Changes to a 91-residue minibinder against a plasmid stabilization system protein

The target was a plasmid stabilization system protein from Gammaproteobacteria, possibly a single domain of it.

Target sequence: MKLRYTPTAVRDLLRLRRFTAKNNPLAAQKASQQLRKNIQHLLGHPELGSGRSELGDVRELIAREYIIRYKMAEQEIVILNIWHEKEDR

Starting binder: SEEEEEMKLKVKSLIELQDKIYQLFEKMVDKAEEEEEDEDIEDLISDIAQLLFAIEELIEPMIDGKKPTEKSAQKVEKKLEFVQDLIDENQ

Modelled complex:
């Protein structure tokens, strides 16, 4: 199982990191590490996310304060979007 | 202690490296969108994201004053070499 990111997902990562890093770089590092661990957990348990009806293979995992939107392909998990639960989608 | 201060400096240096990689990544995505090169860009974007997360994995124990694992250090070293080649080719 391989992990892949769309350009949109990585722009989301940049946005999230810049917001928190401006105030406290160490806190931003810890938040990013928690997000990474949640994403890596999907490699072992791709079924953890919910929601799929209107969006086909698209699922969303709520991981603490973050929502991770991803899809499952045969040998890949593709991260589509990442946002903070308090953000507008 | 001397070891704690040395490790704290290494963590700071790795965080600064992450910031530089994020800046380069932003330029590369902007360039790829402008030039419509879609085949290699997704792989490059994924490789850069994996490098950034590999650096986070390396830093994680160091924040608590623990030694990084050899596996995590080798992972960062290997991915950084690969990404550096791609960065040189796309500048």
């Amino acid at each position: 199982m391989k992990l892949r990111y769309t350009p949109t997902a990585v722009r989301d990562l940049l946005r999230l990191r810049r917001f928190t890093a401006k105030n406290n770089p160490l806190a931003a590092q810890k938040a990013s590490q928690q997000l990474r661990k949640n994403i890596q957990h999907l490699l072992g348990h791709p079924e953890l996310g919910s929601g799929r009806s209107e969006l086909g293979d698209v699922r969303e995992l709520i991981a603490r304060e973050y929502i991770i939107r991803y899809k499952m392909a045969e040998q890949e998990i593709v991260i589509l979007n990442i946002w903070h639960e308090k953000e507008d989608r | 202690s001397e070891e704690e201060e040395e490790m704290k400096l290494k963590v700071k240096s790795l965080i600064e490296l992450q910031d530089k990689i994020y800046q380069l990544f932003e330029k590369m995505v902007d360039k790829a969108e402008e030039e419509e090169e879609d085949e290699d860009i997704e792989d490059l974007i994924s490789d850069i994201a994996q490098l950034l997360f590999a650096i986070e994995e390396l830093i994680e124990p160091m924040i608590d004053g623990k030694k990084p694992t050899e596996k995590s250090a080798q992972k960062v070293e290997k991915k950084l070499e690969f990404v550096q080649d791609l960065i040189d080719e796309n500048q």

All structures and shifts in binding were computed predictions, not measurements.

Trial 1. S46T/E57F was predicted to render the binder less potent than the baseline, the starting design. On binder helix 2, S46 had rested against target R4 and hydrogen-bonded to the backbone of target Y5, while E57 had leaned on target R36. A branched threonine may have fitted poorly beside that strand, but no reliable complex emerged to show it.

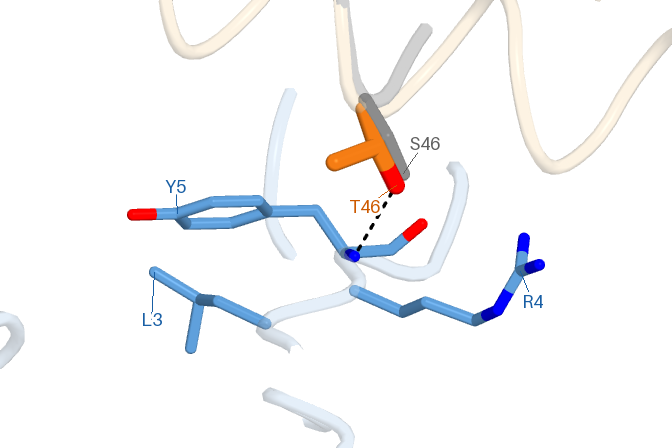
S46T beside target L3, R4 and Y5, with the old side chain gray, the new one orange and the target's residues blue. Here and below, any dashes link polar atoms that lie close in one sampled model; some don't hold up in repeat predictions, and the text doesn't count them.

Trial 2. The binder bearing L17M/V83T performed about like the baseline in the prediction. Neither position, on binder helices 1 and 3, touched the target steadily before or after, which probably explained the tolerance. The changes were not kept.

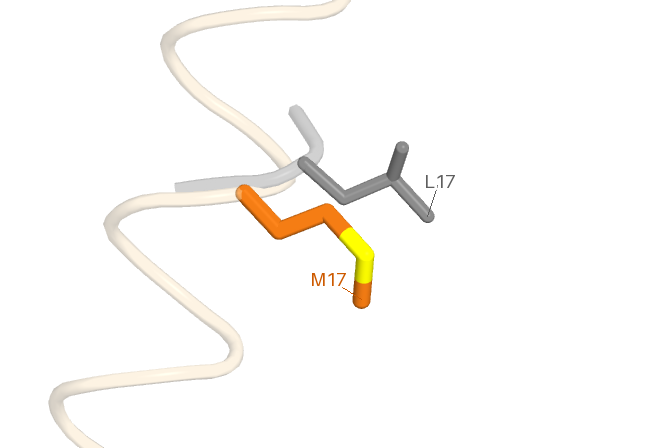
L17M, with no target residue close enough to draw.

Trial 3. Incorporating I45W/E56K sharply reduced predicted affinity and left the binding mode uncertain. On helix 2, I45 had packed against target V10, and E56 against target S32 and Q33, hydrogen-bonding to the serine. Tryptophan may have been too bulky, and lysine brought positive charge toward an already basic surface.

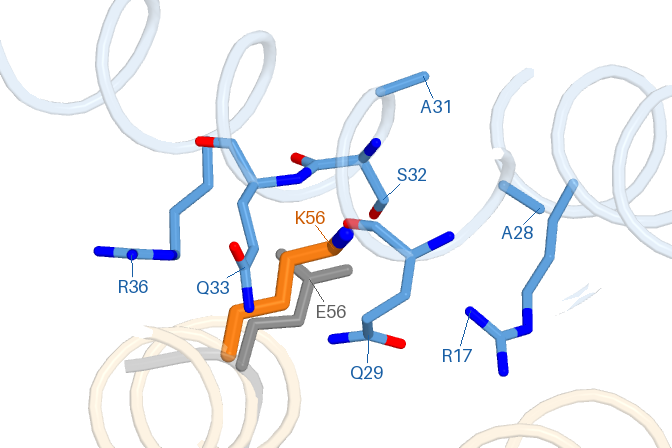
E56K, laid onto the earlier design's pose, near target Q29, S32, Q33 and R36.

Trial 4. S46F/I59T was expected to make the binder less potent than the baseline, and gave no dependable pose. Phenylalanine could not offer the side-chain hydrogen bond that serine had made to the backbone of target Y5. I59, further along helix 2, had only grazed target Q29, so position 46 was the likelier cause.

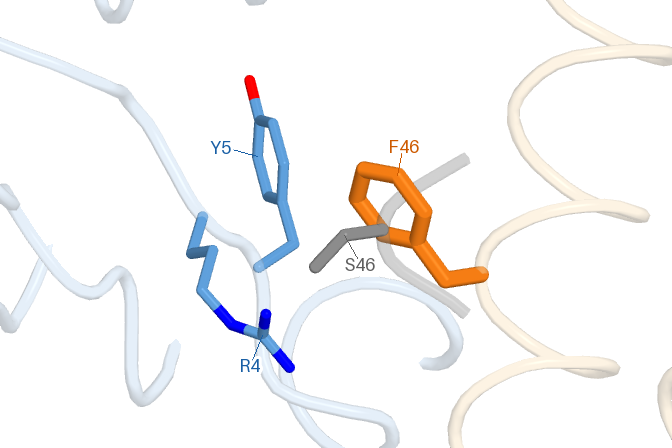
S46F beside target R4 and Y5.

Trial 5. The modelled binder bearing E42I/F53R fell far below the baseline and could not be docked with confidence. On helix 2, E42 had formed a salt bridge with target R4, and F53 had nestled against target Y5, R36 and I39. Arginine plausibly suited neither that largely nonpolar patch nor the neighboring charge.

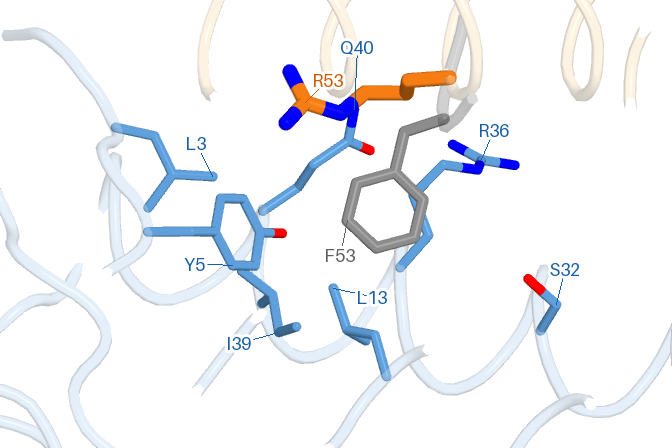
F53R near target Y5, L13, R36 and I39.

Trial 6. Incorporating Q18W/F53W greatly lowered computed affinity, with no trustworthy complex. Q18, on helix 1, had just brushed target R17 and Q29. Tryptophan kept position 53 aromatic, so shape may have mattered there as well as hydrophobicity, although either large ring could have been responsible.

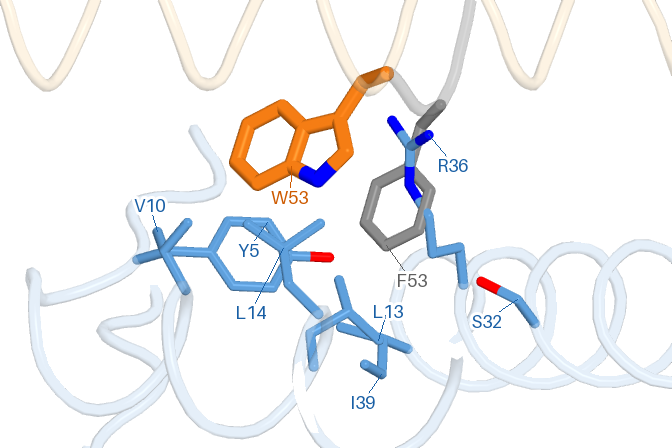
F53W among target Y5, L13, R36 and I39.

Trial 7. D19N/A49E was predicted to leave the binder less potent than the baseline, and its placement was uncertain. Asparagine removed the charge that paired D19, on helix 1, with target R17. On helix 2, glutamate put a longer, charged group where alanine had fitted against target Y5, perhaps crowding the ring.

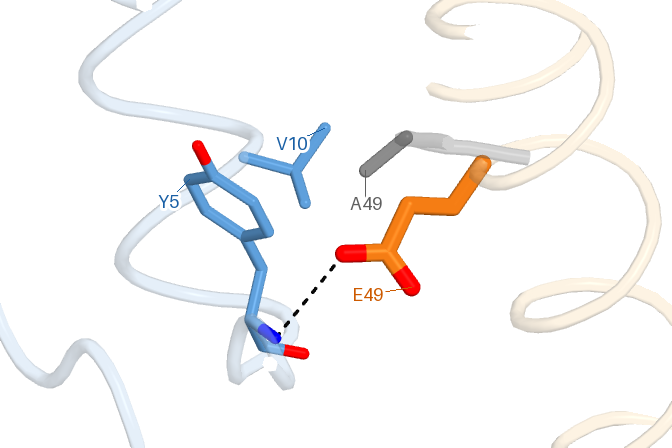
A49E beside target Y5 and V10.

Trial 8. The binder bearing E26N/D30F/E33W/E56L substantially underperformed the baseline in the model and found no convincing pose. Along helix 1, E26 had paired with target R18, and D30 and E33 with target R11. Leucine also lacked E56's capacity to hydrogen-bond to target S32. Removing so much negative charge opposite arginines was probably costly.

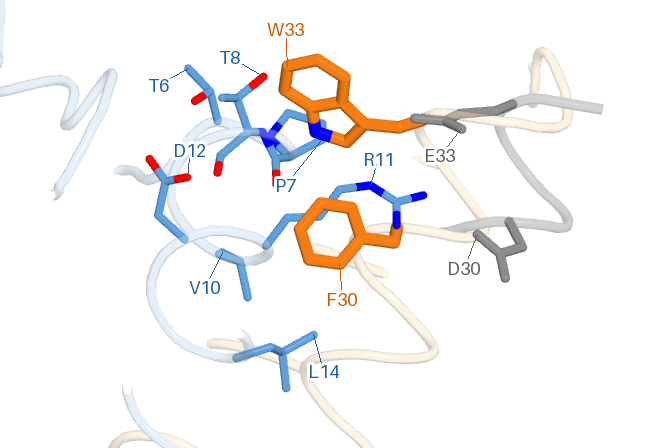
E33W and D30F, laid onto the earlier design's pose, near target P7, V10, R11 and L14.

Trial 9. Incorporating E33Q/I45D/F53S/E60Y cut predicted affinity steeply and left the complex unresolved. Aspartate and serine replaced the nonpolar side chains that had covered target V10, Y5 and I39. The other changes neutralized the partners of target R11 and, at position 60 on helix 2, of target R36 and K37. No single cause could be separated.

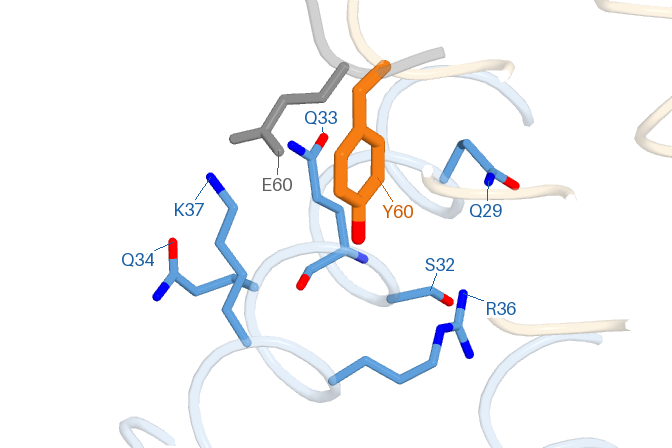
E60Y near target Q33, R36 and K37.

Trial 10. A32H/S46N was expected to render the binder more potent than the baseline. On helix 1, histidine reached target P7, where alanine had made no lasting contact. N46 preserved the packing on target R4 and the bond to its neighbor's backbone at Y5, suggesting that a compact amide suited this strand. Binder Q18 gained a hydrogen bond to target Q29, while binder Q50 lost one to the backbone of target L3. The pair became the baseline.

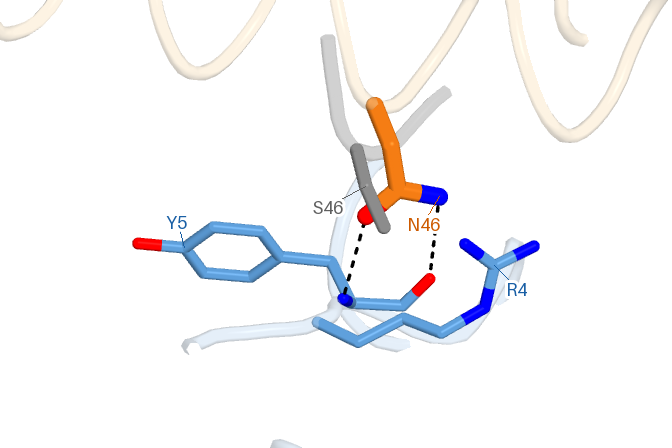
S46N beside target R4 and Y5.

Trial 11. The binder bearing E56G/E60I roughly matched the baseline in the prediction. Glycine gave up the hydrogen bond to target S32 and a salt bridge that E56 now made with target R36. I60 traded salt bridges with target R36 and K37 for packing on target Q29 and K30, still touching Q33. Binder E57 took over the pairing with R36, perhaps compensating. Neither change was retained.

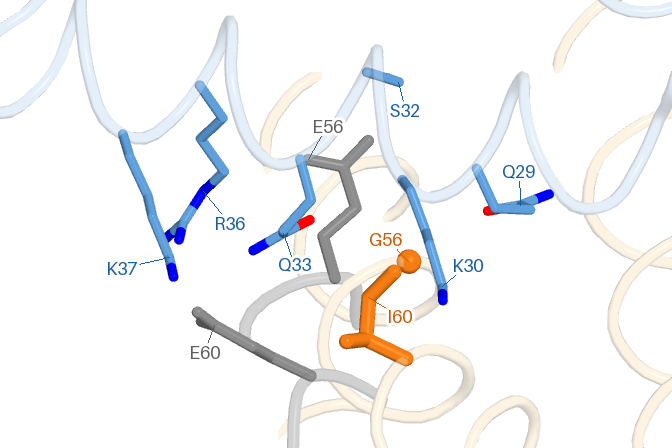
E60I and E56G near target Q29, K30, S32, Q33, R36 and K37.

Trial 12. Incorporating V29I/E42R/N46R/E60F reduced modelled affinity severely, without a credible pose. V29, on helix 1, had fitted against target V10 and R11, and might have lacked room to grow. Both new arginines lay near target R4, inviting repulsion, and F60 could not pair with target R36 or K37.

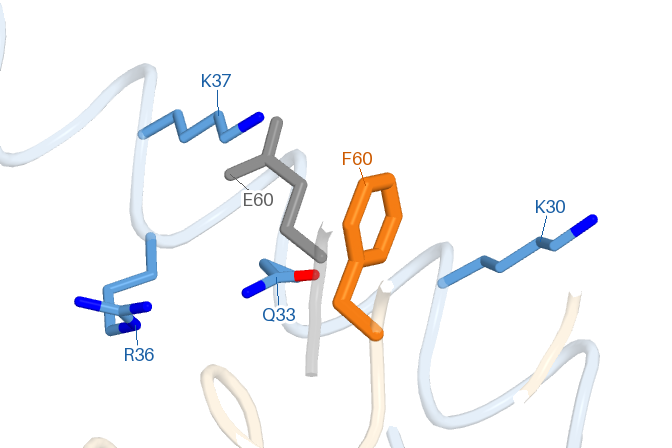
E60F near target K30, Q33, R36 and K37.

Trial 13. Q18N/E33S/F53I/E56M was predicted to make the binder far less potent than the baseline, and yielded no reliable arrangement. It replaced the residues bonded to target Q29, R11, S32 and R36. Isoleucine kept position 53 nonpolar but may not have filled the space left by the flat ring.

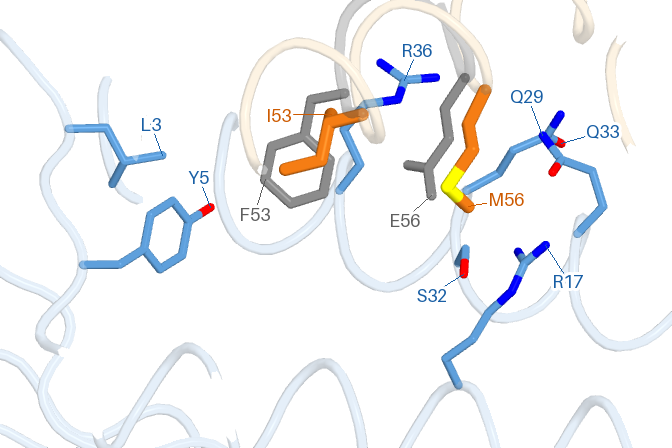
E56M and F53I, laid onto the earlier design's pose, near target Y5, S32, Q33 and R36.

Trial 14. The binder bearing I15F/F25M outperformed the baseline by a wide computed margin. On helix 1, I15 had scarcely reached target R17 and Q29, whereas phenylalanine packed against target P25 and Q29. Flexible M25 kept the contacts with target V10 and L14, and binder F53 now also touched target L35. Binder Q50 regained its backbone bond to target L3, though binder E56 lost its bond to target S32. Broader nonpolar contact probably helped, and both changes were carried forward.

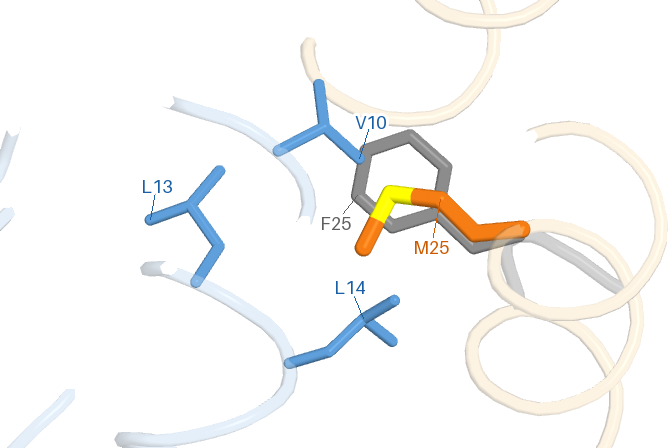
F25M beside target V10, L13 and L14.

Trial 15. Incorporating E33N/Q50H/E56T/E57Y boosted predicted affinity. N33 held target R11 by a hydrogen bond instead of a salt bridge. H50, on helix 2, kept the backbone bond to target L3 and added packing against it. T56 gave up pairing with target R36 but restored the bond to target S32. Y57 lay against R36 as glutamate had, which suggested that an aromatic ring there had not alone caused the loss in trial 1. The set became the baseline, with no individual change isolated.

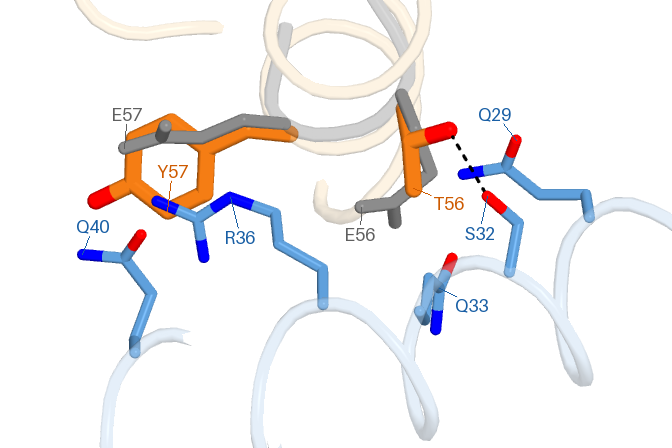
E56T and E57Y near target Q29, S32, Q33 and R36.

Trial 16. V29Y/T56Y was expected to render the binder much less potent than the baseline. Y29 still touched target R11 but exchanged target V10 for P7. Y56 touched target Q29 and S32, losing the hydrogen bonds to both and the packing on target Q33. The rings may have been too large for these sites, and were discarded.

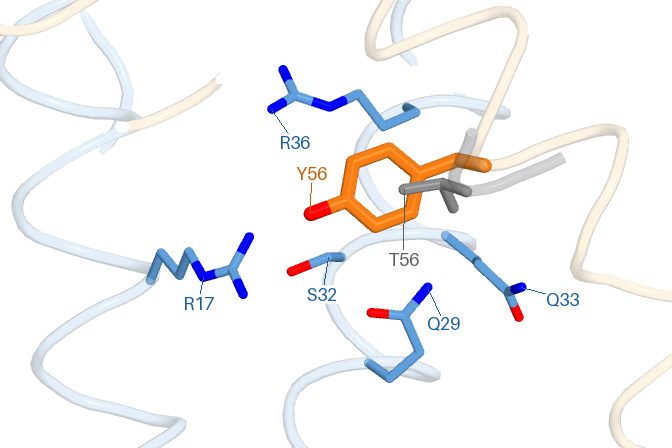
T56Y near target Q29, S32, Q33 and R36.

The best design came from trial 15 and carried I15F/F25M/A32H/E33N/S46N/Q50H/E56T/E57Y. It was predicted to bind far better than the starting design, with a confidently modelled interface.

Final binder: SEEEEEMKLKVKSLFELQDKIYQLMEKMVDKHNEEEEDEDIEDLINDIAHLLFAITYLIEPMIDGKKPTEKSAQKVEKKLEFVQDLIDENQ

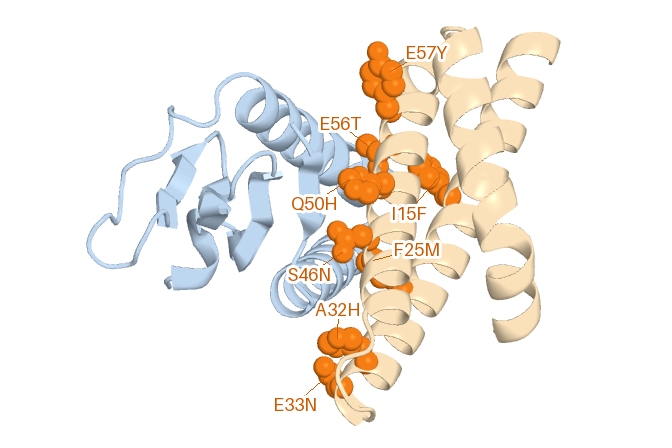
The final complex, with the target pale blue, the binder pale orange and side chains that differ from the start as orange spheres.

The predictions favored a closely fitted nonpolar center, although changes always came in groups and individual preferences remained inferences. Binder F53 lay against target Y5, L13, L35, R36 and I39, and every variant replacing it fared far worse. Binder M25, V29 and I45 covered target V10, and small A49 met target Y5. Rings were favored toward the edges, with binder F15 on target P25, H32 on P7 and Y57 on R36.

Along the target's strand, the models favored polar side chains able to bond to the backbone, namely binder N46 and H50. Binder N33 and T56 supplied hydrogen bonds to target R11 and S32. Acidic binder residues D19, E26, D43 and E60 paired with target R17, R18, R4 and K37, respectively, though not every salt bridge proved necessary. The predictions argued against adding positive charge opposite this basic surface, removing many acids from helix 1 at once, placing charges at binder positions 45, 49 or 53, and putting bulky side chains at 29, 45, 46 or 56.